The target is replication factor A protein 3 from Lipomycetaceae, and the binder is a 71-residue minibinder. Every structure and every effect on binding described here is a computed estimate, and none has been tested in the laboratory.

Target sequence: MPADSTPRVNATHLHIYPNQTVRLVGKVMEINGDVAVLDAKGTVRVFVPSDNTMAIGHAFEVTGKVQPDLTIRMLDGTDFGTGLNMDNANTLADLVQRFPDIFFSK

Starting binder, the first parent sequence: MDDWERALDEAERIAQFGPLSPSERKALNLIIKVLRDIAGEVPSSNRPYPRQIIRSMIRRLIAAIRRAARR

The two are predicted to dock like this:
Amino acid sequence: MPADSTPRVNATHLHIYPNQTVRLVGKVMEINGDVAVLDAKGTVRVFVPSDNTMAIGHAFEVTGKVQPDLTIRMLDGTDFGTGLNMDNANTLADLVQRFPDIFFSK
Amino acid sequence: MDDWERALDEAERIAQFGPLSPSERKALNLIIKVLRDIAGEVPSSNRPYPRQIIRSMIRRLIAAIRRAARR
């Protein structure tokens, strides 16, 4: 299980965590070879392994490393289906980011 | 009873009665509301793995609230 110190982010927080592993929930908008384009209060390019199970229109939680260009190299992913309201997922990230000492403590 | 509902009810109790600042209480109540909405948006009959992730998020919330209350 990932450590509870792993930050939960949307696109607006990626600049805070260069070269760190984050959790991001985004809606899959495009899949172009080994790059998936997700929307998470902004566009996020995610480099995915060849055996990924992403599907366009699904919300996915991506655990991955933030690259210097603010793309994510995916380490793990979970399909949340098509019923997740992205406003709720993005708001959750915004709220936990207000309290990093509570939610991302060492 | 769903583990989500029990866990969220516990988080609400701790947020309401715990020794938290007003701003901490307000934020935790908003997070609880959002998690309750998300839990209703994830299909329960489809796959157990997303439900496990939501339960994990709720458990981390409860642990964080308890840690804050012990300060």
């Amino acid at each position: 299980m990932p450590a509870d110190s792993t930050p939960r982010v949307n696109a607006t927080h990626l600049h805070i965590y260069p070269n760190q592993t984050v959790r991001l929930v985004g809606k899959v908008m495009e899949i172009n070879g080994d790059v998936a384009v997700l929307d998470a209060k902004g566009t996020v390019r995610v480099f995915v392994p060849s055996d990924n199970t992403m599907a366009i229109g699904h919300a996915f939680e991506v655990t991955g490393k933030v690259q210097p260009d603010l793309t994510i190299r995916m380490l793990d992913g979970t399909d949340f289906g098509t019923g997740l309201n992205m406003d709720n997922a993005n708001t959750l990230a915004d709220l936990v980011q207000r309290f990093p000492d509570i939610f991302f403590s060492k | 009873m769903d583990d989500w509902e029990r866990a969220l009810d516990e988080a609400e109790r701790i947020a309401q009665f715990g020794p938290l600042s007003p701003s901490e209480r307000k934020a935790l109540n908003l997070i609880i509301k959002v998690l309750r909405d998300i839990a209703g948006e994830v299909p329960s009959s489809n796959r157990p793995y997303p439900r496990q992730i939501i339960r994990s998020m709720i458990r981390r919330l409860i642990a964080a609230i308890r840690r804050a209350a012990r300060r």

## Mutant 1: position 41

Q: The swap is E to L at position 41. In the parent sequence, the binder's E41 sits near the end of helix 2. It rests against the target's L84 and N85, and its side chain hydrogen-bonds to the backbone of N85 and to N88. What happens when this acid becomes a greasy leucine of similar size?

A: The mutant underperforms in silico by a wide margin, so the parent sequence stays. The model finds no trustworthy placement for the new leucine, so there are no new contacts to read. A likely reason is that leucine cannot form hydrogen bonds through its side chain, which leaves the polar target residues N85 and N88 without a partner.

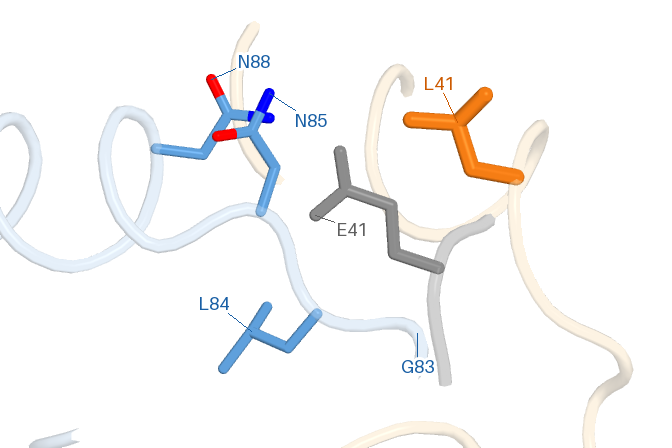
E41L with the mutant laid onto the parent's pose: old side chain gray, new one orange, and target residues G83, L84, N85 and N88 blue. Dashes in these pictures mark polar contacts in a single prediction; the text goes by what most predictions agree on, which may be fewer bonds.

## Mutant 2: positions 37, 57 and 67

Q: Three swaps arrive together: D to N at position 37, M to V at position 57 and R to L at position 67. The binder's D37, on helix 2, only grazes the target's N88. M57, on helix 3, lies against the target's R8 and L92. R67, near the end of helix 3, hydrogen-bonds through its side chain to the backbone of the target's I102. Can the interface absorb all three?

A: Predicted binding is much weaker, and the parent sequence is kept. The modelled pose is too uncertain to show where the new side chains go. Valine is shorter than methionine, and leucine cannot replace arginine's hydrogen bond, so either change may hurt. Because the swaps came as a set, the blame cannot be divided.

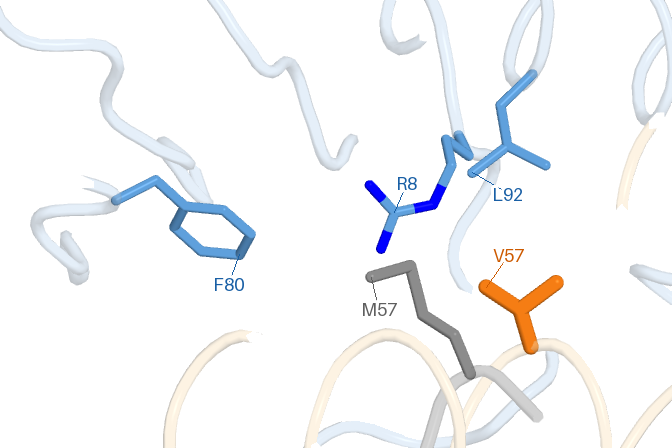
M57V with the mutant laid onto the parent's pose, shown with target residues R8, F80 and L92.

## Mutant 3: positions 41, 61 and 67

Q: Now E becomes S at position 41, L becomes E at position 61 and R becomes I at position 67. E41 and R67 make the hydrogen bonds already described. The binder's L61, on helix 3, packs against the target's F103. Serine is polar but short, and glutamate brings a charge to a greasy spot. How does the set fare?

A: By the score it is far inferior to the parent sequence, which remains in place. Again no dependable pose emerges. One plausible contributor is the charge at position 61, since glutamate is a poor match for the aromatic ring of F103. The other two swaps could matter just as much.

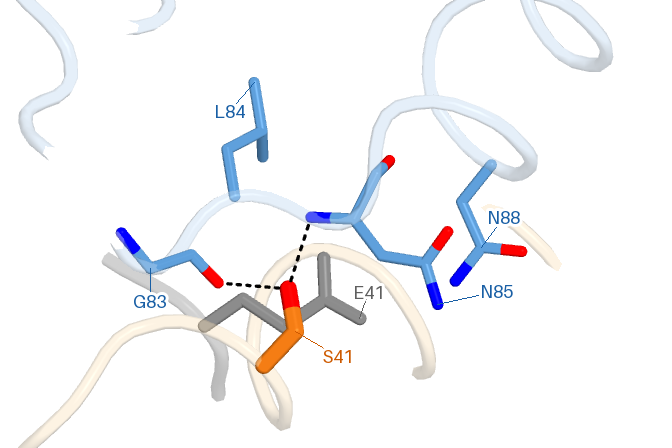
E41S, shown with target residues G83, L84, N85 and N88.

## Mutant 4: position 61

Q: This mutant carries a single swap, L to W at position 61. In the parent sequence, L61 nestles against the target's F103. Tryptophan is also hydrophobic, and it is aromatic like its neighbor, but it is much bulkier. Does the extra surface help?

A: The mutant is inferior by the score, clearly though not drastically, and the parent sequence carries on. Its interface is not modelled with enough confidence to list contacts for W61. Size is the simplest explanation: the space beside F103 may suit leucine and be too tight for tryptophan.

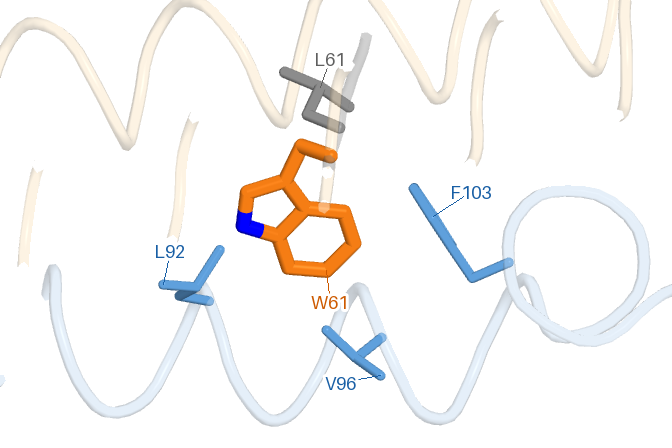
L61W, shown with target residues L92, V96 and F103.

## Mutant 5: positions 41, 61 and 67

Q: The same three positions change again, this time E to T at 41, L to M at 61 and R to M at 67. The old residues touch what they did before: E41 meets L84, N85 and N88, L61 meets F103, and R67 bonds to the backbone of I102. Methionine at 61 is a milder change than tryptophan or glutamate. Is the set tolerated?

A: It underperforms in silico by a large margin, and the parent sequence is unchanged. The model gives no reliable view of the new contacts. Threonine, like serine, is shorter than glutamate and carries no charge, so it may fail to keep E41's hydrogen bonds. The swaps at 61 and 67 remain possible contributors.

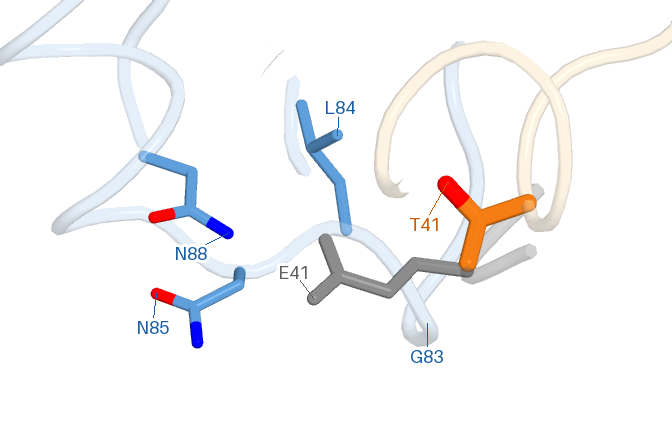
E41T, shown with target residues G83, L84, N85 and N88.

## Mutant 6: position 50

Q: The swap is P to A at position 50, on helix 3. The binder's P50 packs against the target's T78 and F80. Alanine is smaller and would seem to offer less to hold. Where does that leave the prediction?

A: The mutant outperforms the parent sequence in silico and becomes the new parent. A50 keeps its contact with F80 and gives up T78. Elsewhere, the binder's L28 now reaches the target's I102, and R47 reaches D79. The local contacts shrink, so they do not explain the gain. Alanine generally suits a helix better than proline, which may be part of the answer.

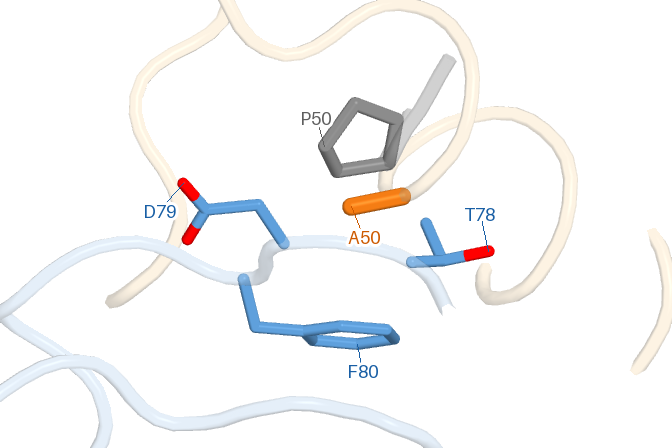
P50A, shown with target residues T78, D79 and F80.

## Mutant 7: positions 31, 47 and 60

Q: Starting from the parent with A50, three swaps come together: I to M at position 31, R to Q at position 47 and R to K at position 60. The binder's I31, on helix 2, packs against the target's L95 and F103. R47, in the loop before helix 3, lies along D79, F80 and G81 and forms a salt bridge with D79. R60, on helix 3, has a salt bridge with D4 and side-chain hydrogen bonds to the backbone of D4 and F103. What is the net effect?

A: Predicted binding is stronger, and this mutant becomes the parent sequence. M31 keeps L95 and F103 and adds L92. Q47 still touches D79 and F80 without the salt bridge, while K60 now rests on F104. Beyond the swaps, the binder's E24 gains I102, L28 gains F103 and L30 gains T91. Methionine's longer, flexible side chain may help on this greasy surface, but the gain belongs to the set.

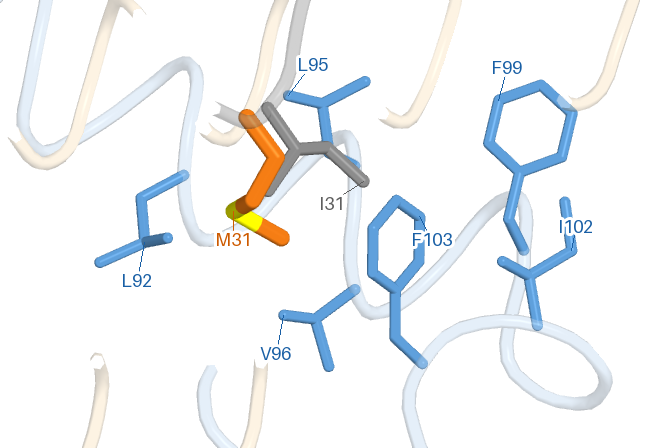
I31M, shown with target residues L92, L95, V96, F99, I102 and F103.

## Mutant 8: positions 30, 35 and 37

Q: Three helix 2 residues change: L to V at position 30, L to T at position 35 and D to N at position 37. In the parent sequence, the binder's L30 packs on the target's T91 and L95, L35 packs on L92, and D37 just brushes N88. Can smaller or more polar side chains do the same work?

A: The mutant is far inferior by the score, and the parent sequence holds. V30 keeps L95 but loses T91, and T35 has only a faint touch on L92. N37 does settle against N88, and the binder's M31 and V42 pick up F99 and F80. Meanwhile E24 and L28 lose their hold on I102, and L28 also loses F103. The likely cause is a loss of greasy surface along helix 2, though the swaps cannot be separated.

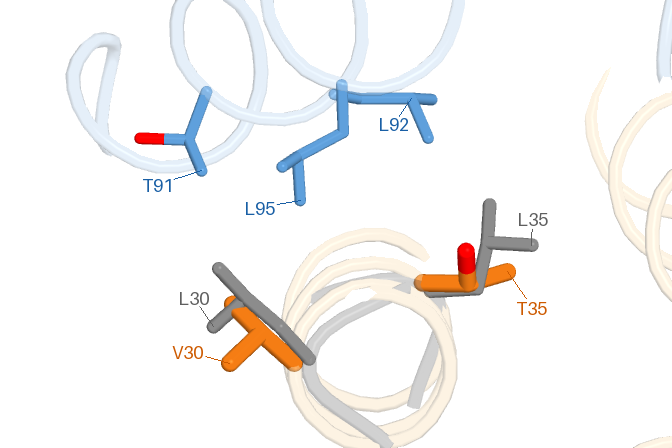
L30V and L35T, shown with target residues T91, L92 and L95.

## Mutant 9: positions 34, 50 and 67

Q: Here V becomes T at position 34, A becomes S at position 50 and R becomes V at position 67. The binder's V34, on helix 2, packs against the target's N88, T91 and L92. A50 touches F80, and R67 lightly brushes the stretch from I102 to S105. Two of the newcomers can form hydrogen bonds. Does that pay?

A: It underperforms in silico by a wide margin, leaving the parent sequence as it was. S50 does gain a side-chain hydrogen bond to the backbone of D79 while still touching F80. T34, however, loses T91, V67 makes no lasting contact, and the binder's E24 and L28 lose I102, with L28 losing F103 too. One new hydrogen bond evidently does not offset the rest, perhaps because threonine is more polar than the valine it replaces.

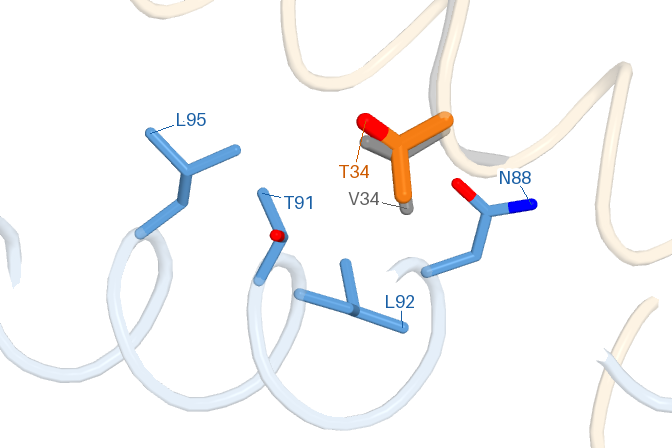
V34T, shown with target residues N88, T91, L92 and L95.

## Mutant 10: positions 37, 41 and 47

Q: The set is D to V at position 37, E to L at position 41 and Q to R at position 47. D37 barely meets the target's N88, E41 still holds L84, N85 and N88, and Q47 packs on D79 and F80. The arginine restores a residue from an earlier parent, and E41L has been seen alone. What does the combination do?

A: Predicted binding is much weaker, and the parent sequence remains. The modelled pose cannot be trusted for contacts. E41L was strongly unfavorable alone in the starting binder, so losing the glutamate's hydrogen bonds probably matters here too. The effects of the other two swaps stay hidden.

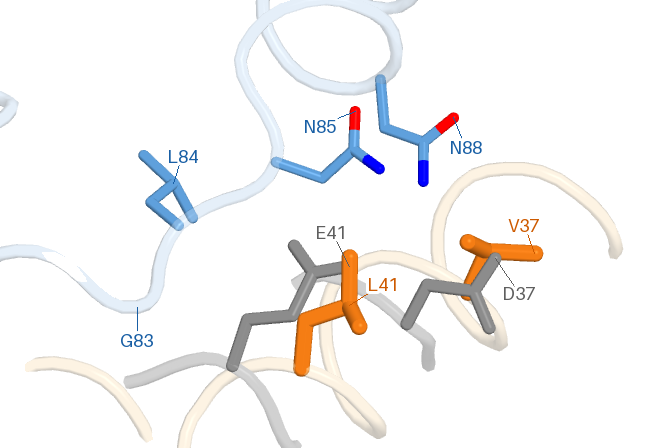
E41L and D37V, shown with target residues G83, L84, N85 and N88.

## Mutant 11: positions 31, 42 and 47

Q: Now M becomes F at position 31, V becomes M at position 42 and Q becomes E at position 47. The binder's M31 packs on the target's L92, L95 and F103. V42, in the loop after helix 2, makes slight contact with F80 and L84, and Q47 lies against D79 and F80. How does this mix of bulk and charge perform?

A: It is far inferior by the score, so nothing is carried forward. No clear placement is available for the new side chains. A glutamate at 47 would put a negative charge near the target's D79, also negative, and that repulsion is a reasonable suspect. The larger side chains at 31 and 42 may share the blame.

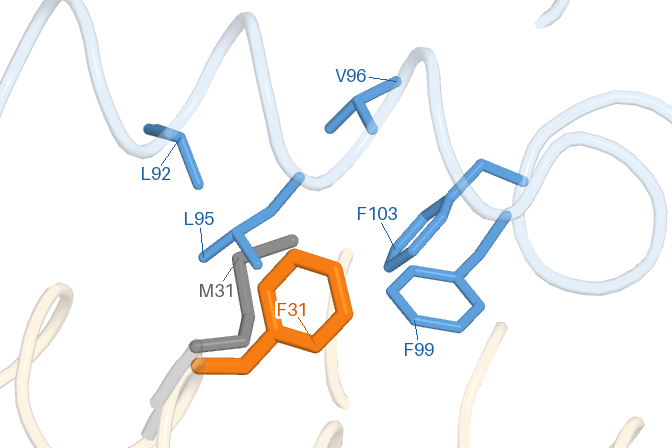
M31F, shown with target residues L92, L95, V96, F99 and F103.

## Mutant 12: positions 28, 38 and 57

Q: Three hydrophobic residues are swapped: L to W at position 28, I to T at position 38 and M to N at position 57. The binder's L28 packs on the target's I102 and F103, I38 on L84 and N88, and M57 on R8 and L92. Which way does the score move?

A: The mutant falls far below the parent sequence in silico, and the parent is retained. The model offers no firm contacts to compare. Threonine and asparagine are more polar than the residues they replace, which probably weakens hydrophobic packing, while tryptophan may be too large at 28. The set does not show which swap costs most.

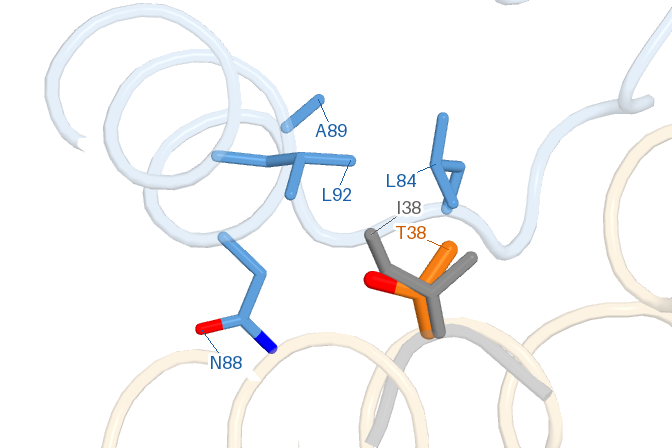
I38T, shown with target residues L84, N88, A89 and L92.

## Mutant 13: position 38

Q: A lone swap, I to M at position 38, revisits helix 2. The binder's I38 touches the target's L84 and N88. Methionine stays hydrophobic and reaches further. Is reach enough to change the outcome?

A: The score is essentially level with that of the parent sequence, which is kept. M38 holds on to L84 and N88 and adds A89 and L92, as its longer side chain might allow. Even so, the wider contact brings no predicted gain by itself.

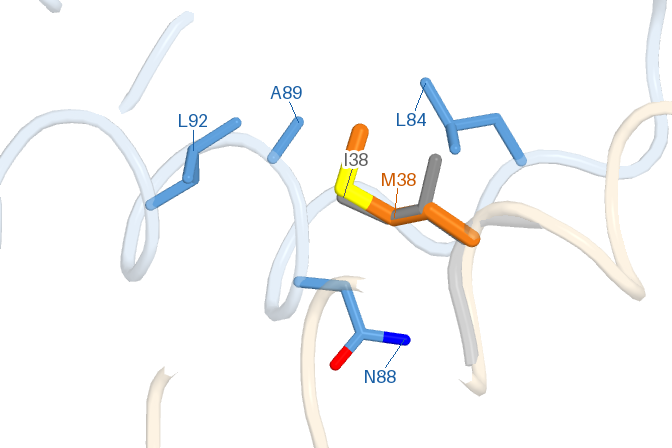
I38M, shown with target residues L84, N88, A89 and L92.

## Mutant 14: positions 30, 38 and 57

Q: This set is L to Q at position 30, I to L at position 38 and M to I at position 57. In the parent sequence, which still has I38, the binder's L30 packs on the target's T91 and L95, I38 on L84 and N88, and M57 on R8 and L92. Only one swap introduces a polar group. Is the set acceptable?

A: Predicted binding is weaker, and the parent sequence stays. L38 gains A89 and L92, and I57 keeps both of its predecessor's contacts. Q30 loses T91, and the binder's L28 loses F103. Polar glutamine is a natural suspect on this greasy face, but the set does not isolate it.

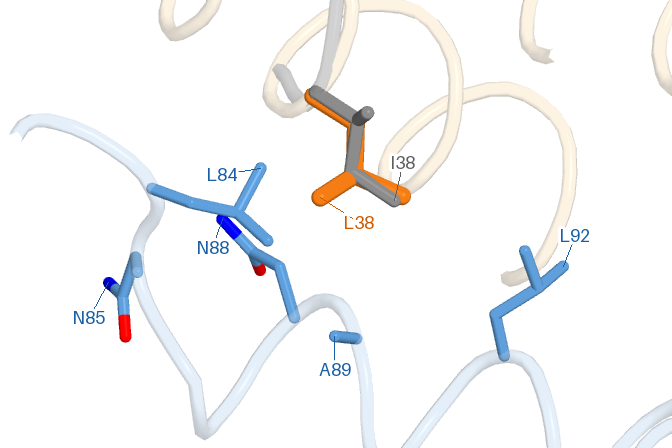
I38L, shown with target residues L84, N85, N88, A89 and L92.

## Mutant 15: positions 34, 38 and 55

Q: The swaps are V to I at position 34, I to M at position 38 and R to I at position 55. The binder's V34 packs on the target's N88, T91 and L92, and I38 on L84 and N88. R55, on helix 3, has no lasting contact with the target. I38M was neutral alone. What does it do in this company?

A: The mutant is superior by the score and becomes the parent sequence. M38 again adds A89 and L92, while I34 keeps N88 and T91 but gives up L92. I55 still does not touch the target. Elsewhere, the binder's L28 loses F103, L30 loses T91 and M31 loses L92. The contacts do not clearly explain the gain, and its source within the set remains open.

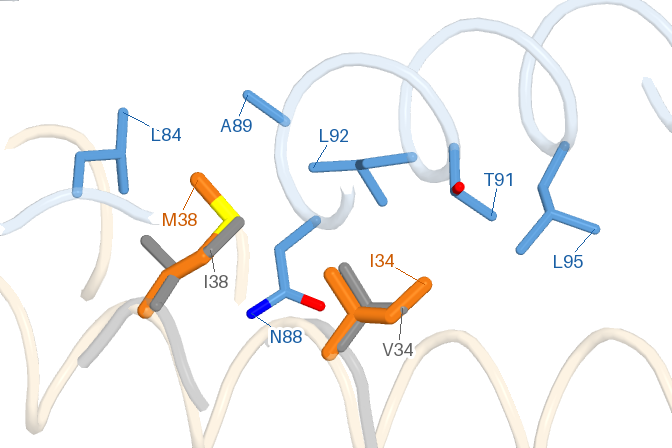
I38M and V34I, shown with target residues L84, N88, A89, T91, L92 and L95.

## Mutant 16: position 60

Q: The swap is K to R at position 60, returning the starting binder's residue to the newest parent. The binder's K60, on helix 3, packs against the target's F103. Does it matter which positive side chain sits here?

A: Hardly, according to the prediction: the two score about the same, and the parent sequence keeps its lysine. R60 only skims F104. Both residues are long and positively charged, which may be why the exchange is so nearly neutral.

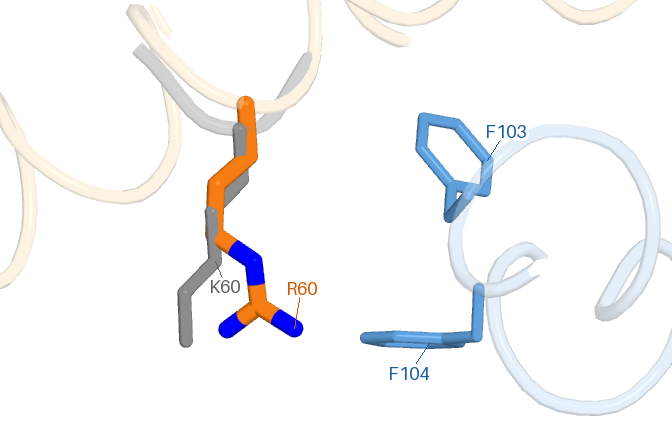
K60R, shown with target residues F103 and F104.

## The best design and what the target wants

The best design is the parent left standing, which carries P50A, I31M, R47Q, R60K, V34I, I38M and R55I. Its predicted binding is far stronger than that of the starting binder.

Final binder sequence: MDDWERALDEAERIAQFGPLSPSERKALNLMIKILRDMAGEVPSSNQPYARQIIISMIRKLIAAIRRAARR

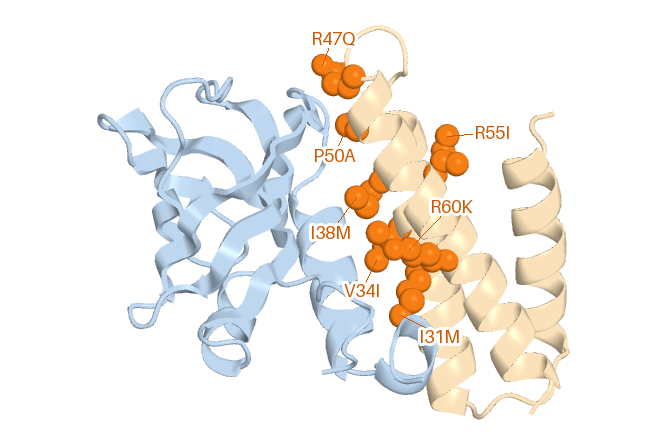
The whole final complex, with the target pale blue, the binder pale orange and the side chains that differ from the start shown as orange spheres.

The predictions favor a binder that lays a hydrophobic helix 2 along the target's L92, L95 and F103, with helix 3 covering F80, L92 and F103. On helix 2, leucine serves at positions 28, 30 and 35, and every set that replaced one of them lost ground. Position 34 favors valine or isoleucine, position 31 appears to suit methionine, and position 38 accepts isoleucine or methionine about equally when tested alone.

The polar anchor is E41, which meets N85 and N88. Leucine there was strongly unfavorable by itself, and the sets containing serine or threonine also did badly, so glutamate is the residue to keep.

On helix 3, alanine is preferred to proline at position 50, and leucine to tryptophan at position 61. Methionine at 57 and arginine at 67 look worth keeping, with less certainty, because their replacements were only tried in groups. Position 60 takes lysine or arginine. In the loop, glutamine at 47 belongs to a favorable set, while glutamate, close to the target's D79, appeared in a poor one.

What the predictions advise against is losing E41, forcing tryptophan in beside F103 and, more tentatively, scattering polar residues along the greasy face of helix 2. They also caution that extra contacts, as with I38M alone, do not guarantee a better score.